A binder to this site on the lipoyl-binding domain-containing protein from Thermus faces a mixed surface, where exposed leucine, valine and proline side chains lie among glutamates and glutamines on strands and loops. It must cover the greasy patches without stranding polar groups away from water or a hydrogen-bond partner.

Target sequence: MALKPILMPQLGLTMEEGTFQGFLKGVGEAFRKGEPLFQVETDKALVAVEAEADGVLKEVLAEVGRTYPVGAVLGRYEEVKG

Starting antibody Fv: VH: QVQLQESGPGLVKPSETLSLTCTVSGFSVSKHRLHWVRQAPGKGLEWLGVITTSGRITYNTPFTSRLTISVDTSKNQFSLKLSSVTAADTAVYYCARVEQSALDHWGQGTLVTVSS VL: EIVLTQSPDFQSVTPKEKVTITCRASQSVGRLLHWYQQKPDQSPKLLIKHASTLMSGIPSRFSGSGSGTDFTLTINSLEAEDAATYYCQQSGTWEATFGQGTKLEIK

Predicted structure:
């Protein structure tokens, strides 16, 4: 299966970018929908972003502490259909 | 291999400034969030502050007027200064790094005694 | 401001018994709750991250559970070397907020 992207989400109405604070899983680790997958620093808070599907983390592309625009690819995962 | 080591004077006089340095190896100070935590003798762990990979600093509220945290990327070090110390600041001081949100490595700690 | 309250503060325990330590958060921290072991004169050591993930090299008698506000650290069949102080810590905010600690002693 093709890998699916993990994108910098829009966490606020006016948010244009966020600072990546790391994945909470290692490459090869499984995760479930609703489980915290990574953290993002916004201008107001540190936010844990939940996984949108069951999957396995396959690629980490973003660097911790680096700022990315909304929609930037932070990594990729293999979806697990359940 | 990841290692953190605190260093600085073990004795500081009241009203003076406590100054500590955490030297790290096996990783770059610019790639991890880094915390200072202290522990008074016989007491629990007390968080002091954090510096993030983007350079943001957040202090524990009681310390905001006295505490300065800084980083020196070229030396792979980060530092703590605590001004106007009293006997209540006597503690073991730890530096620790964040990996996947948890404090996965700690320095061995350094005891600082505030006394005349 | 998040407060973590551990229970009990202190417990004297017979070897081979099961030990349960609880941590309650004043507001939800999701699963961003970690457990540390601190032996006398040593630095804290990360035992469990993300409520239930056992760190490499930590004996399987240790386990963690919970989410939201209520968390439990369990030691099945306590060993003498488990005499230590245990701390929970949340990482859902910039603060590394710790519980007050639970001291375990061996009878």
């Amino acid at each position: 299966m093709a890998l699916k992207p993990i994108l910098m989400p829009q966490l606020g109405l006016t948010m244009e970018e966020g600072t990546f604070q790391g994945f909470l899983k290692g490459v090869g680790e499984a995760f479930r929908k609703g489980e915290p997958l990574f953290q993002v620093e916004t201008d107001k808070a540190l936010v844990a972003v939940e996984a949108e599907a069951d999957g396995v983390l396959k690629e980490v592309l973003a660097e911790v502490g680096r700022t990315y625009p909304v929609g930037a690819v932070l990594g990729r995962y293999e979806e697990v259909k359940g | 291999q990841v290692q953190l080591q605190e260093s600085g004077p073990g004795l500081v006089k009241p009203s003076e400034t406590l100054s500590l340095t955490c030297t790290v190896s096996g990783f770059s100070v610019s790639k991890h969030r880094l915390h200072w935590v202290r522990q008074a003798p016989g007491k629990g762990l007390e968080w002091l502050g954090v510096i993030t990979t983007s350079g943001r600093i957040t202090y524990n509220t009681p310390f905001t007027s006295r505490l300065t945290i800084s980083v020196d990327t070229s030396k792979n070090q980060f530092s703590l200064k605590l001004s106007s110390v009293t006997a209540a600041d006597t503690a073991v001081y730890y530096c620790a790094r964040v990996e996947q949100s948890a404090l996965d490595h700690w320095g061995q700690g350094t005891l600082v005694t505030v006394s005349s | 401001e998040i407060v973590l309250t551990q229970s009990p503060d202190f417990q004297s325990v017979t070897p081979k018994e099961k030990v349960t330590i609880t941590c309650r958060a004043s507001q939800s921290v999701g699963r961003l709750l970690h457990w540390y072991q601190q032996k006398p004169d040593q630095s804290p050591k990360l035992l469990i991250k993300h409520a239930s993930t056992l760190m490499s090299g930590i004996p399987s008698r240790f386990s963690g559970s919970g989410s939201g506000t209520d968390f439990t650290l369990t030691i099945n069949s306590l060993e003498a070397e488990d005499a230590a102080t245990y701390y929970c810590q949340q990482s859902g905010t910039w603060e590394a907020t710790f519980g007050q600690g639970t001291k375990l002693e061996i009878k």

Residues are numbered sequentially along each chain, not by an antibody scheme. All structures and effects described here come from computation, and none has been measured.

The starting design is the first baseline. Its heavy chain reaches target Leu24, Lys25, Gln39, Glu41, Glu63 and Val64, while its light chain meets target Gln21, Leu24, Gln39, Glu41 and Leu46.

## Light Arg31→Asn

When light Arg31→Asn is introduced into CDR-L1, predicted binding improves greatly. The arginine has no stable partner, whereas the asparagine hydrogen-bonds to target Glu35 and rests against target Pro36. Neighbouring light Leu32 also gains contact with that proline, suggesting that a short polar side chain lets the loop settle closer. This mutant becomes the baseline.

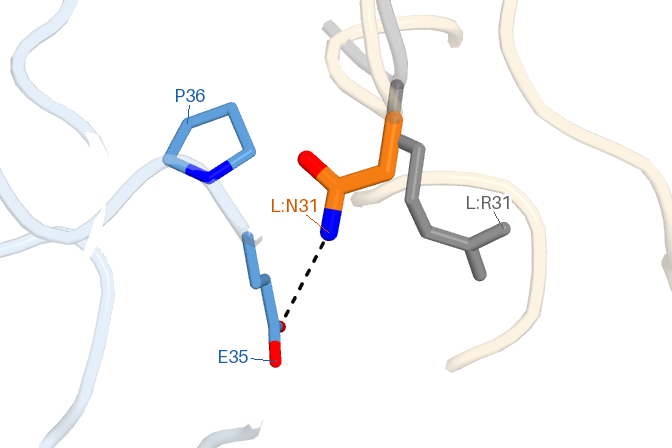
Light Arg31→Asn beside target Glu35 and Pro36, with the old side chain gray, the new one orange and target residues blue. Only one of the repeated predictions is pictured each time, with dashes for its possible hydrogen bonds; the description keeps to bonds found in a majority of the models.

## Light His50→Ile

The light His50→Ile mutant shows poorer predicted binding and is set aside. Both side chains at this CDR-L2 position lie against target Leu24, so the contacts do not explain the loss. The flat ring may simply fit the leucine better than a branched chain does.

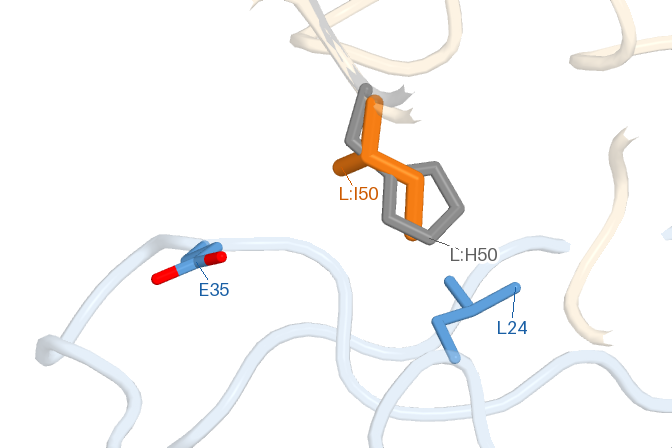
Light His50→Ile with target Leu24 and Glu35.

## Heavy Gln100→Asn

By the model's reckoning, heavy Gln100→Asn binds far more weakly than the baseline. The glutamine, in CDR-H3, lies along target Leu24 and Lys25. Asparagine is one methylene shorter and may not reach them, but the mutant cannot be placed reliably enough to tell. Glutamine stays.

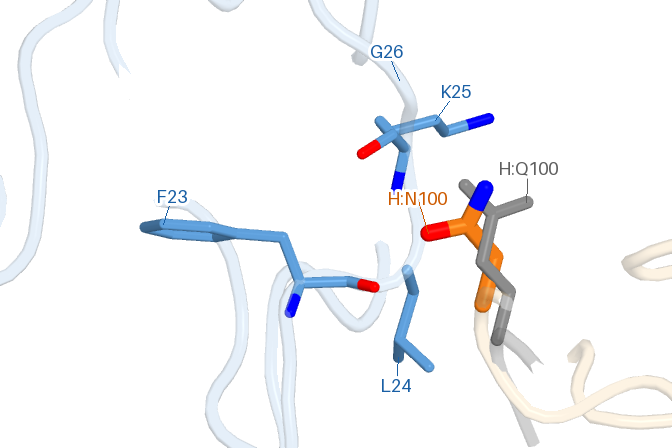
Heavy Gln100→Asn with target Phe23, Leu24, Lys25 and Gly26.

## Heavy Ser54→Phe

With heavy Ser54→Phe in CDR-H2, predicted binding is essentially unchanged. The serine's hydrogen bond to target Glu41 gives way to ring packing against target Gly65 and Arg66, and heavy Thr53 gains a hydrogen bond to the backbone of target Val64. The gains seem to offset the loss, and the baseline keeps serine.

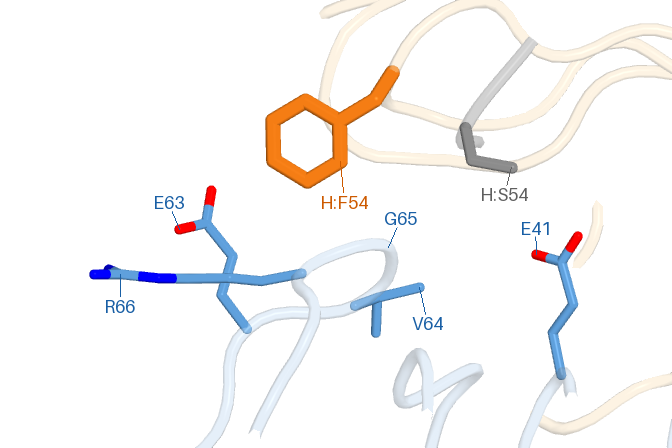
Heavy Ser54→Phe with target Glu41, Val64, Gly65 and Arg66.

## Heavy Arg33→Asn

The heavy Arg33→Asn mutant shows better predicted binding. This CDR-H1 position switches its hydrogen bond from target Gln39 to target Gln21. A compact amide can both donate and accept such bonds, and probably costs less to fix and bury than a long, charged arginine paired with a neutral partner. The mutation is carried forward.

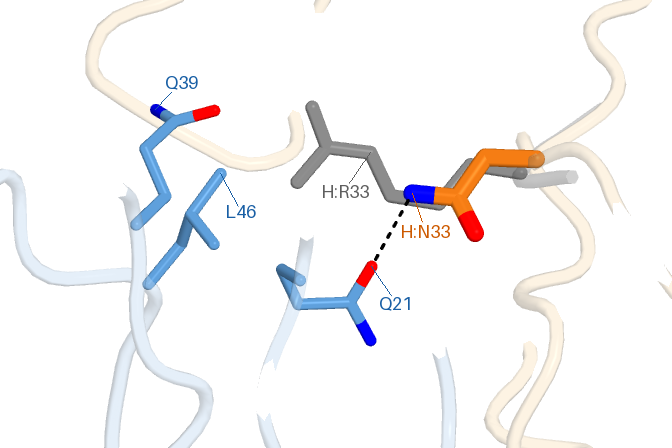
Heavy Arg33→Asn with target Gln21, Gln39 and Leu46.

## Heavy Gln100→Glu

Heavy Gln100→Glu is modelled as a much weaker binder than the baseline and is dropped. Glutamate has nearly the shape of glutamine and keeps the packing against target Leu24 and Lys25, but it brings a negative charge close to target Glu29. Repulsion is the likely cost.

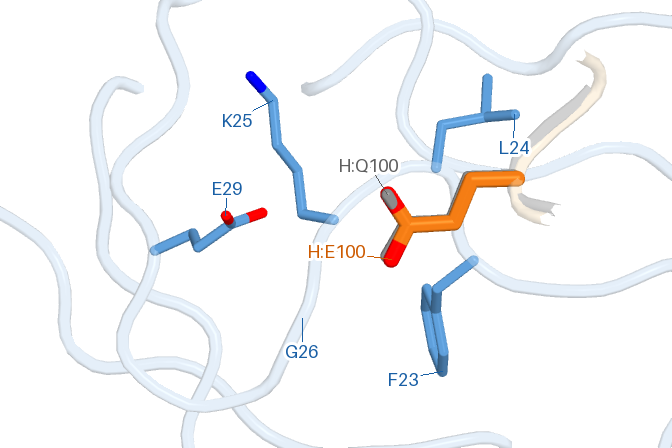
Heavy Gln100→Glu with target Leu24, Lys25 and Glu29.

## Light His50→Asn

When light His50→Asn enters the baseline, predicted binding weakens sharply. Packing against target Leu24 is replaced by a hydrogen bond to its backbone, and heavy Ser101 loses its hydrogen bond to target Gln39. Together with the isoleucine result, this suggests that covering the leucine matters and that the ring does it best. Histidine stays.

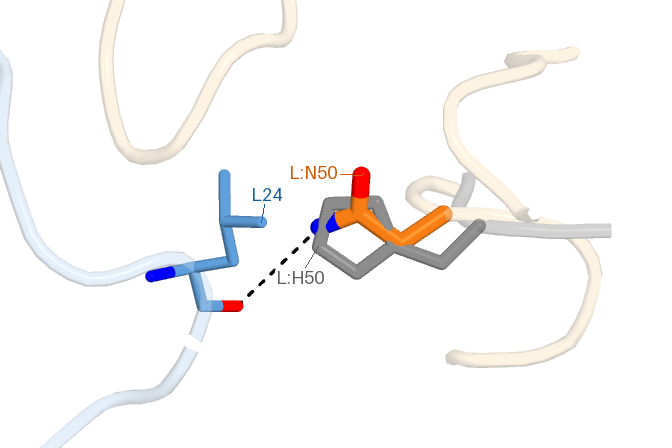
Light His50→Asn with target Leu24.

## Light Leu32→Phe

The light Leu32→Phe mutant shows far poorer computed binding and is not kept. From CDR-L1, the ring retains the leucine's contacts with target Leu24 and Pro36 and extends to target Gln39 and Ala48. However, target Gln39 loses its hydrogen bonds to heavy Ser101 and the backbone of light Ser91. The added bulk appears to crowd a polar group out of its pairings.

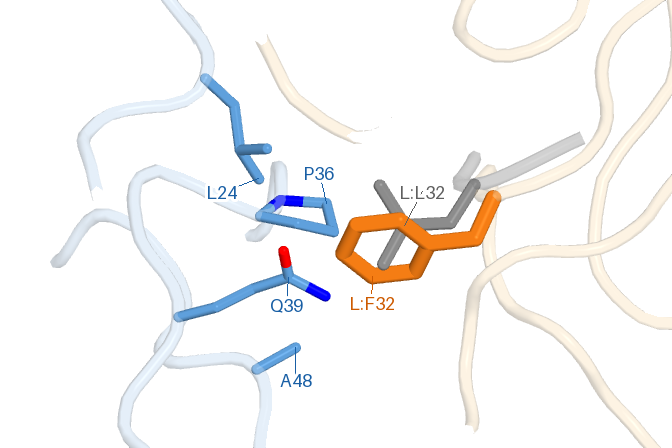
Light Leu32→Phe with target Leu24, Pro36, Gln39 and Ala48.

## Light Ser91→Gly

The model rates light Ser91→Gly a stronger binder than the baseline. This CDR-L3 residue hydrogen-bonds to target Gln39 through its backbone, and the bond survives removal of the side chain. Elsewhere, heavy Thr53 gains a hydrogen bond to target Gln21 while heavy Ser101 loses its own to target Gln39. That trade alone does not explain the gain, though glycine may give the loops room to reseat. The mutation joins the baseline.

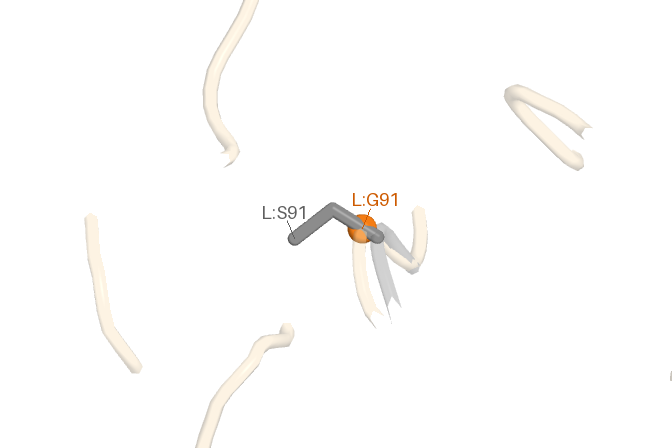
Light Ser91→Gly, with no target residue near enough to be drawn.

## Heavy Arg56→Gly

Introducing heavy Arg56→Gly into CDR-H2 leaves predicted binding about the same. A salt bridge to target Glu41 and a hydrogen bond to the backbone of target Thr42 disappear, while light Trp94 gains a hydrogen bond to the backbone of target Lys44. The new bond may compensate, or the ion pair may barely repay the water it displaces. Arginine is retained.

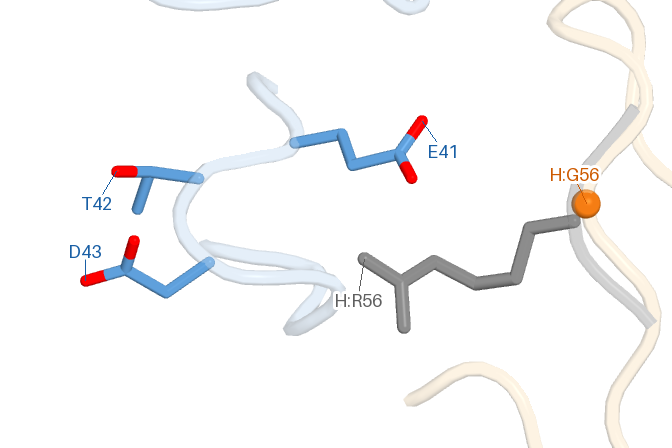
Heavy Arg56→Gly with target Glu41, Thr42 and Asp43.

## Heavy Ser101→Ile

The heavy Ser101→Ile mutant shows much poorer predicted binding and is discarded. In the baseline, this CDR-H3 serine only grazes target Leu24 and Gln39. The mutant yields no dependable bound structure, so it is only a guess that a branched, nonpolar side chain lacks room there.

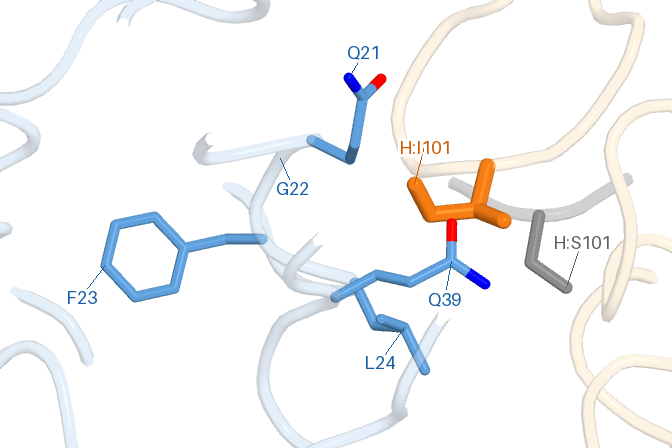
Heavy Ser101→Ile with target Gln21, Gly22, Phe23, Leu24 and Gln39.

## Light Leu32→Phe alongside light Gly91

Light Leu32→Phe, now with glycine at light position 91, is again computed to bind far more weakly than the baseline. The ring spreads onto target Gln39 and Ala48 as before. The hydrogen bond between the light Gly91 backbone and target Gln39 is lost, as is that between light Asn31 and target Glu35. Removing the serine side chain apparently makes no room for the ring, and leucine stays.

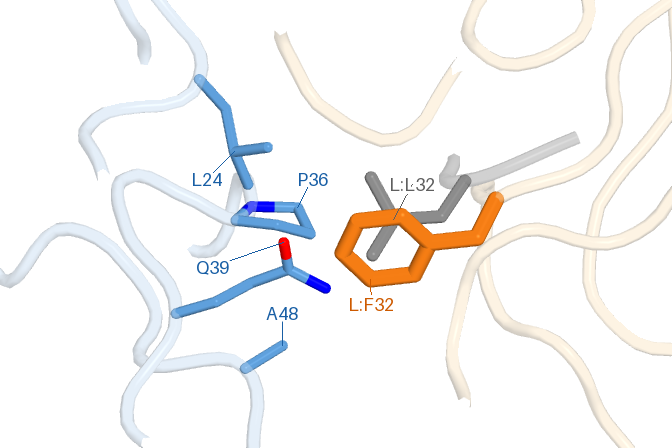
Light Leu32→Phe among target Leu24, Pro36, Gln39 and Ala48.

## Heavy Ser54→Thr

When heavy Ser54→Thr is introduced, predicted binding weakens. Threonine keeps a hydroxyl but loses the hydrogen bond, merely brushing target Thr19, Glu41 and Gly65. Heavy Arg56 also loses its bond to the backbone of target Thr42. The extra methyl may misalign the hydroxyl without supplying the compensating packing seen with phenylalanine. Serine remains.

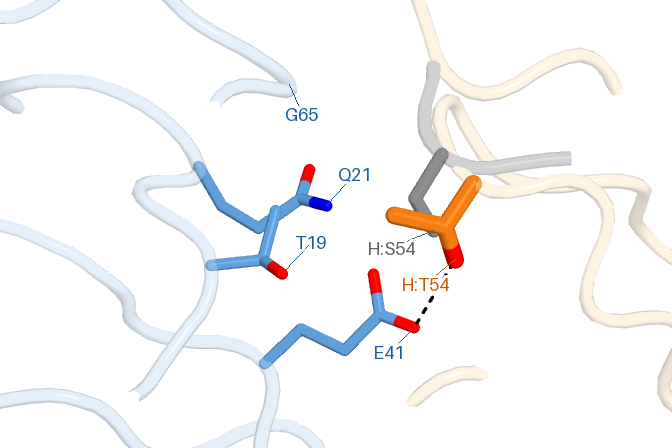
Heavy Ser54→Thr with target Thr19, Gln21, Glu41 and Gly65.

## Light Asn31→Arg

The reversion light Asn31→Arg shows far poorer modelled binding. The hydrogen bond to target Glu35 and the packing against target Pro36 both fade to glancing contact. Although arginine complements the glutamate's charge, fit seems to count for more here, and asparagine is kept.

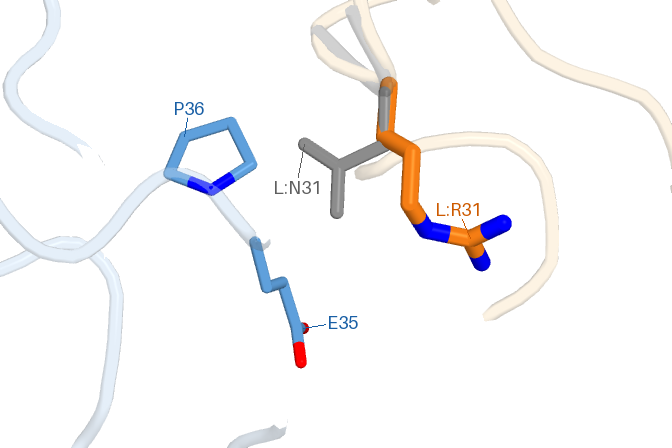
Light Asn31→Arg with target Glu35 and Pro36.

## Light Gly92→Leu

By the model's reckoning, light Gly92→Leu binds about as well as the baseline. The CDR-L3 glycine skims target Gln39 and Leu46, and leucine adds only a faint touch on target Ala48. The larger side chain seems to find no pocket to fill, and it is not adopted.

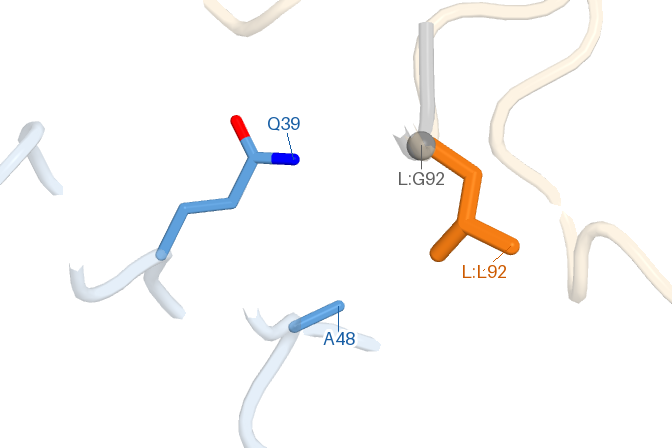
Light Gly92→Leu with target Gln39 and Ala48.

## Light Gly92→Ala

With light Gly92→Ala, predicted binding is essentially unchanged, and glycine stays. Alanine makes the same marginal contact with target Gln39 and Leu46. Light Asn31 loses its hydrogen bond to target Glu35 and light Leu32 its packing against target Pro36. The contacts do not explain why this costs so little, which cautions against crediting that bond alone for asparagine's advantage.

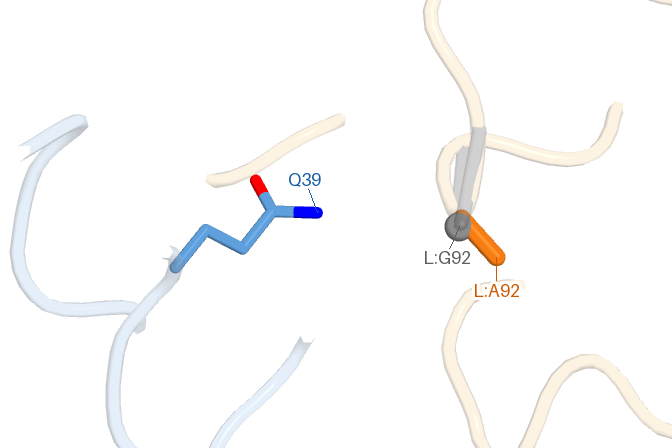
Light Gly92→Ala with target Gln39.

## The resulting design and the site's preferences

The best design overall carries light Arg31→Asn/heavy Arg33→Asn/light Ser91→Gly. It is predicted to bind far better than the start, and its interface is modelled with confidence.

Final sequence: VH: QVQLQESGPGLVKPSETLSLTCTVSGFSVSKHNLHWVRQAPGKGLEWLGVITTSGRITYNTPFTSRLTISVDTSKNQFSLKLSSVTAADTAVYYCARVEQSALDHWGQGTLVTVSS VL: EIVLTQSPDFQSVTPKEKVTITCRASQSVGNLLHWYQQKPDQSPKLLIKHASTLMSGIPSRFSGSGSGTDFTLTINSLEAEDAATYYCQQGGTWEATFGQGTKLEIK

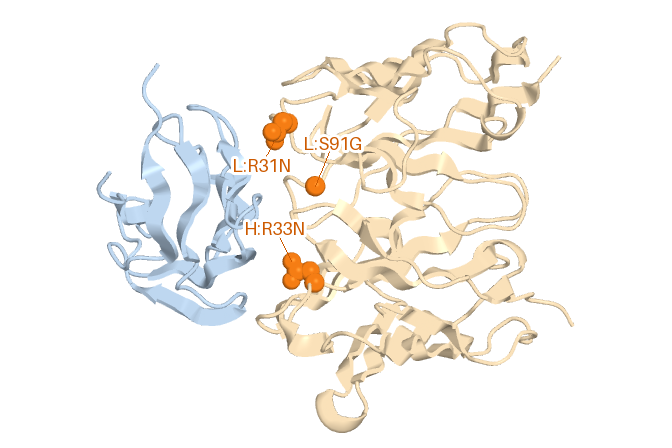
The whole final complex, with the target pale blue, the binder pale orange and side chains that differ from the start as orange spheres.

The predictions favor a close, uncrowded fit around target Leu24 and Pro36. Heavy Gln100 supplies a long, neutral side chain, light His50 a flat ring, and light Leu32 an aliphatic group of moderate size. Beside this patch, short amides at light 31 and heavy 33 are preferred to arginine, pairing with target Glu35 and Gln21 respectively. Near target Gln39, small residues fare best: glycine at light 91, bonding through its backbone, and serine at heavy 101.

Around target Glu41 there is more latitude. Heavy 54 accepts either a hydrogen-bonding serine or a packing phenylalanine, and the heavy Arg56 salt bridge appears dispensable. Light 92 likewise tolerates alanine or leucine without gain. Heavy Thr53 and light Trp94 contribute contacts, but neither is varied, so their preferences are unknown.

The predictions argue against shortening heavy 100 or making it acidic, replacing the ring at light 50 with isoleucine or asparagine, and placing phenylalanine at light 32. They also disfavor threonine at heavy 54, isoleucine at heavy 101, and choosing arginine simply because the target surface is acidic.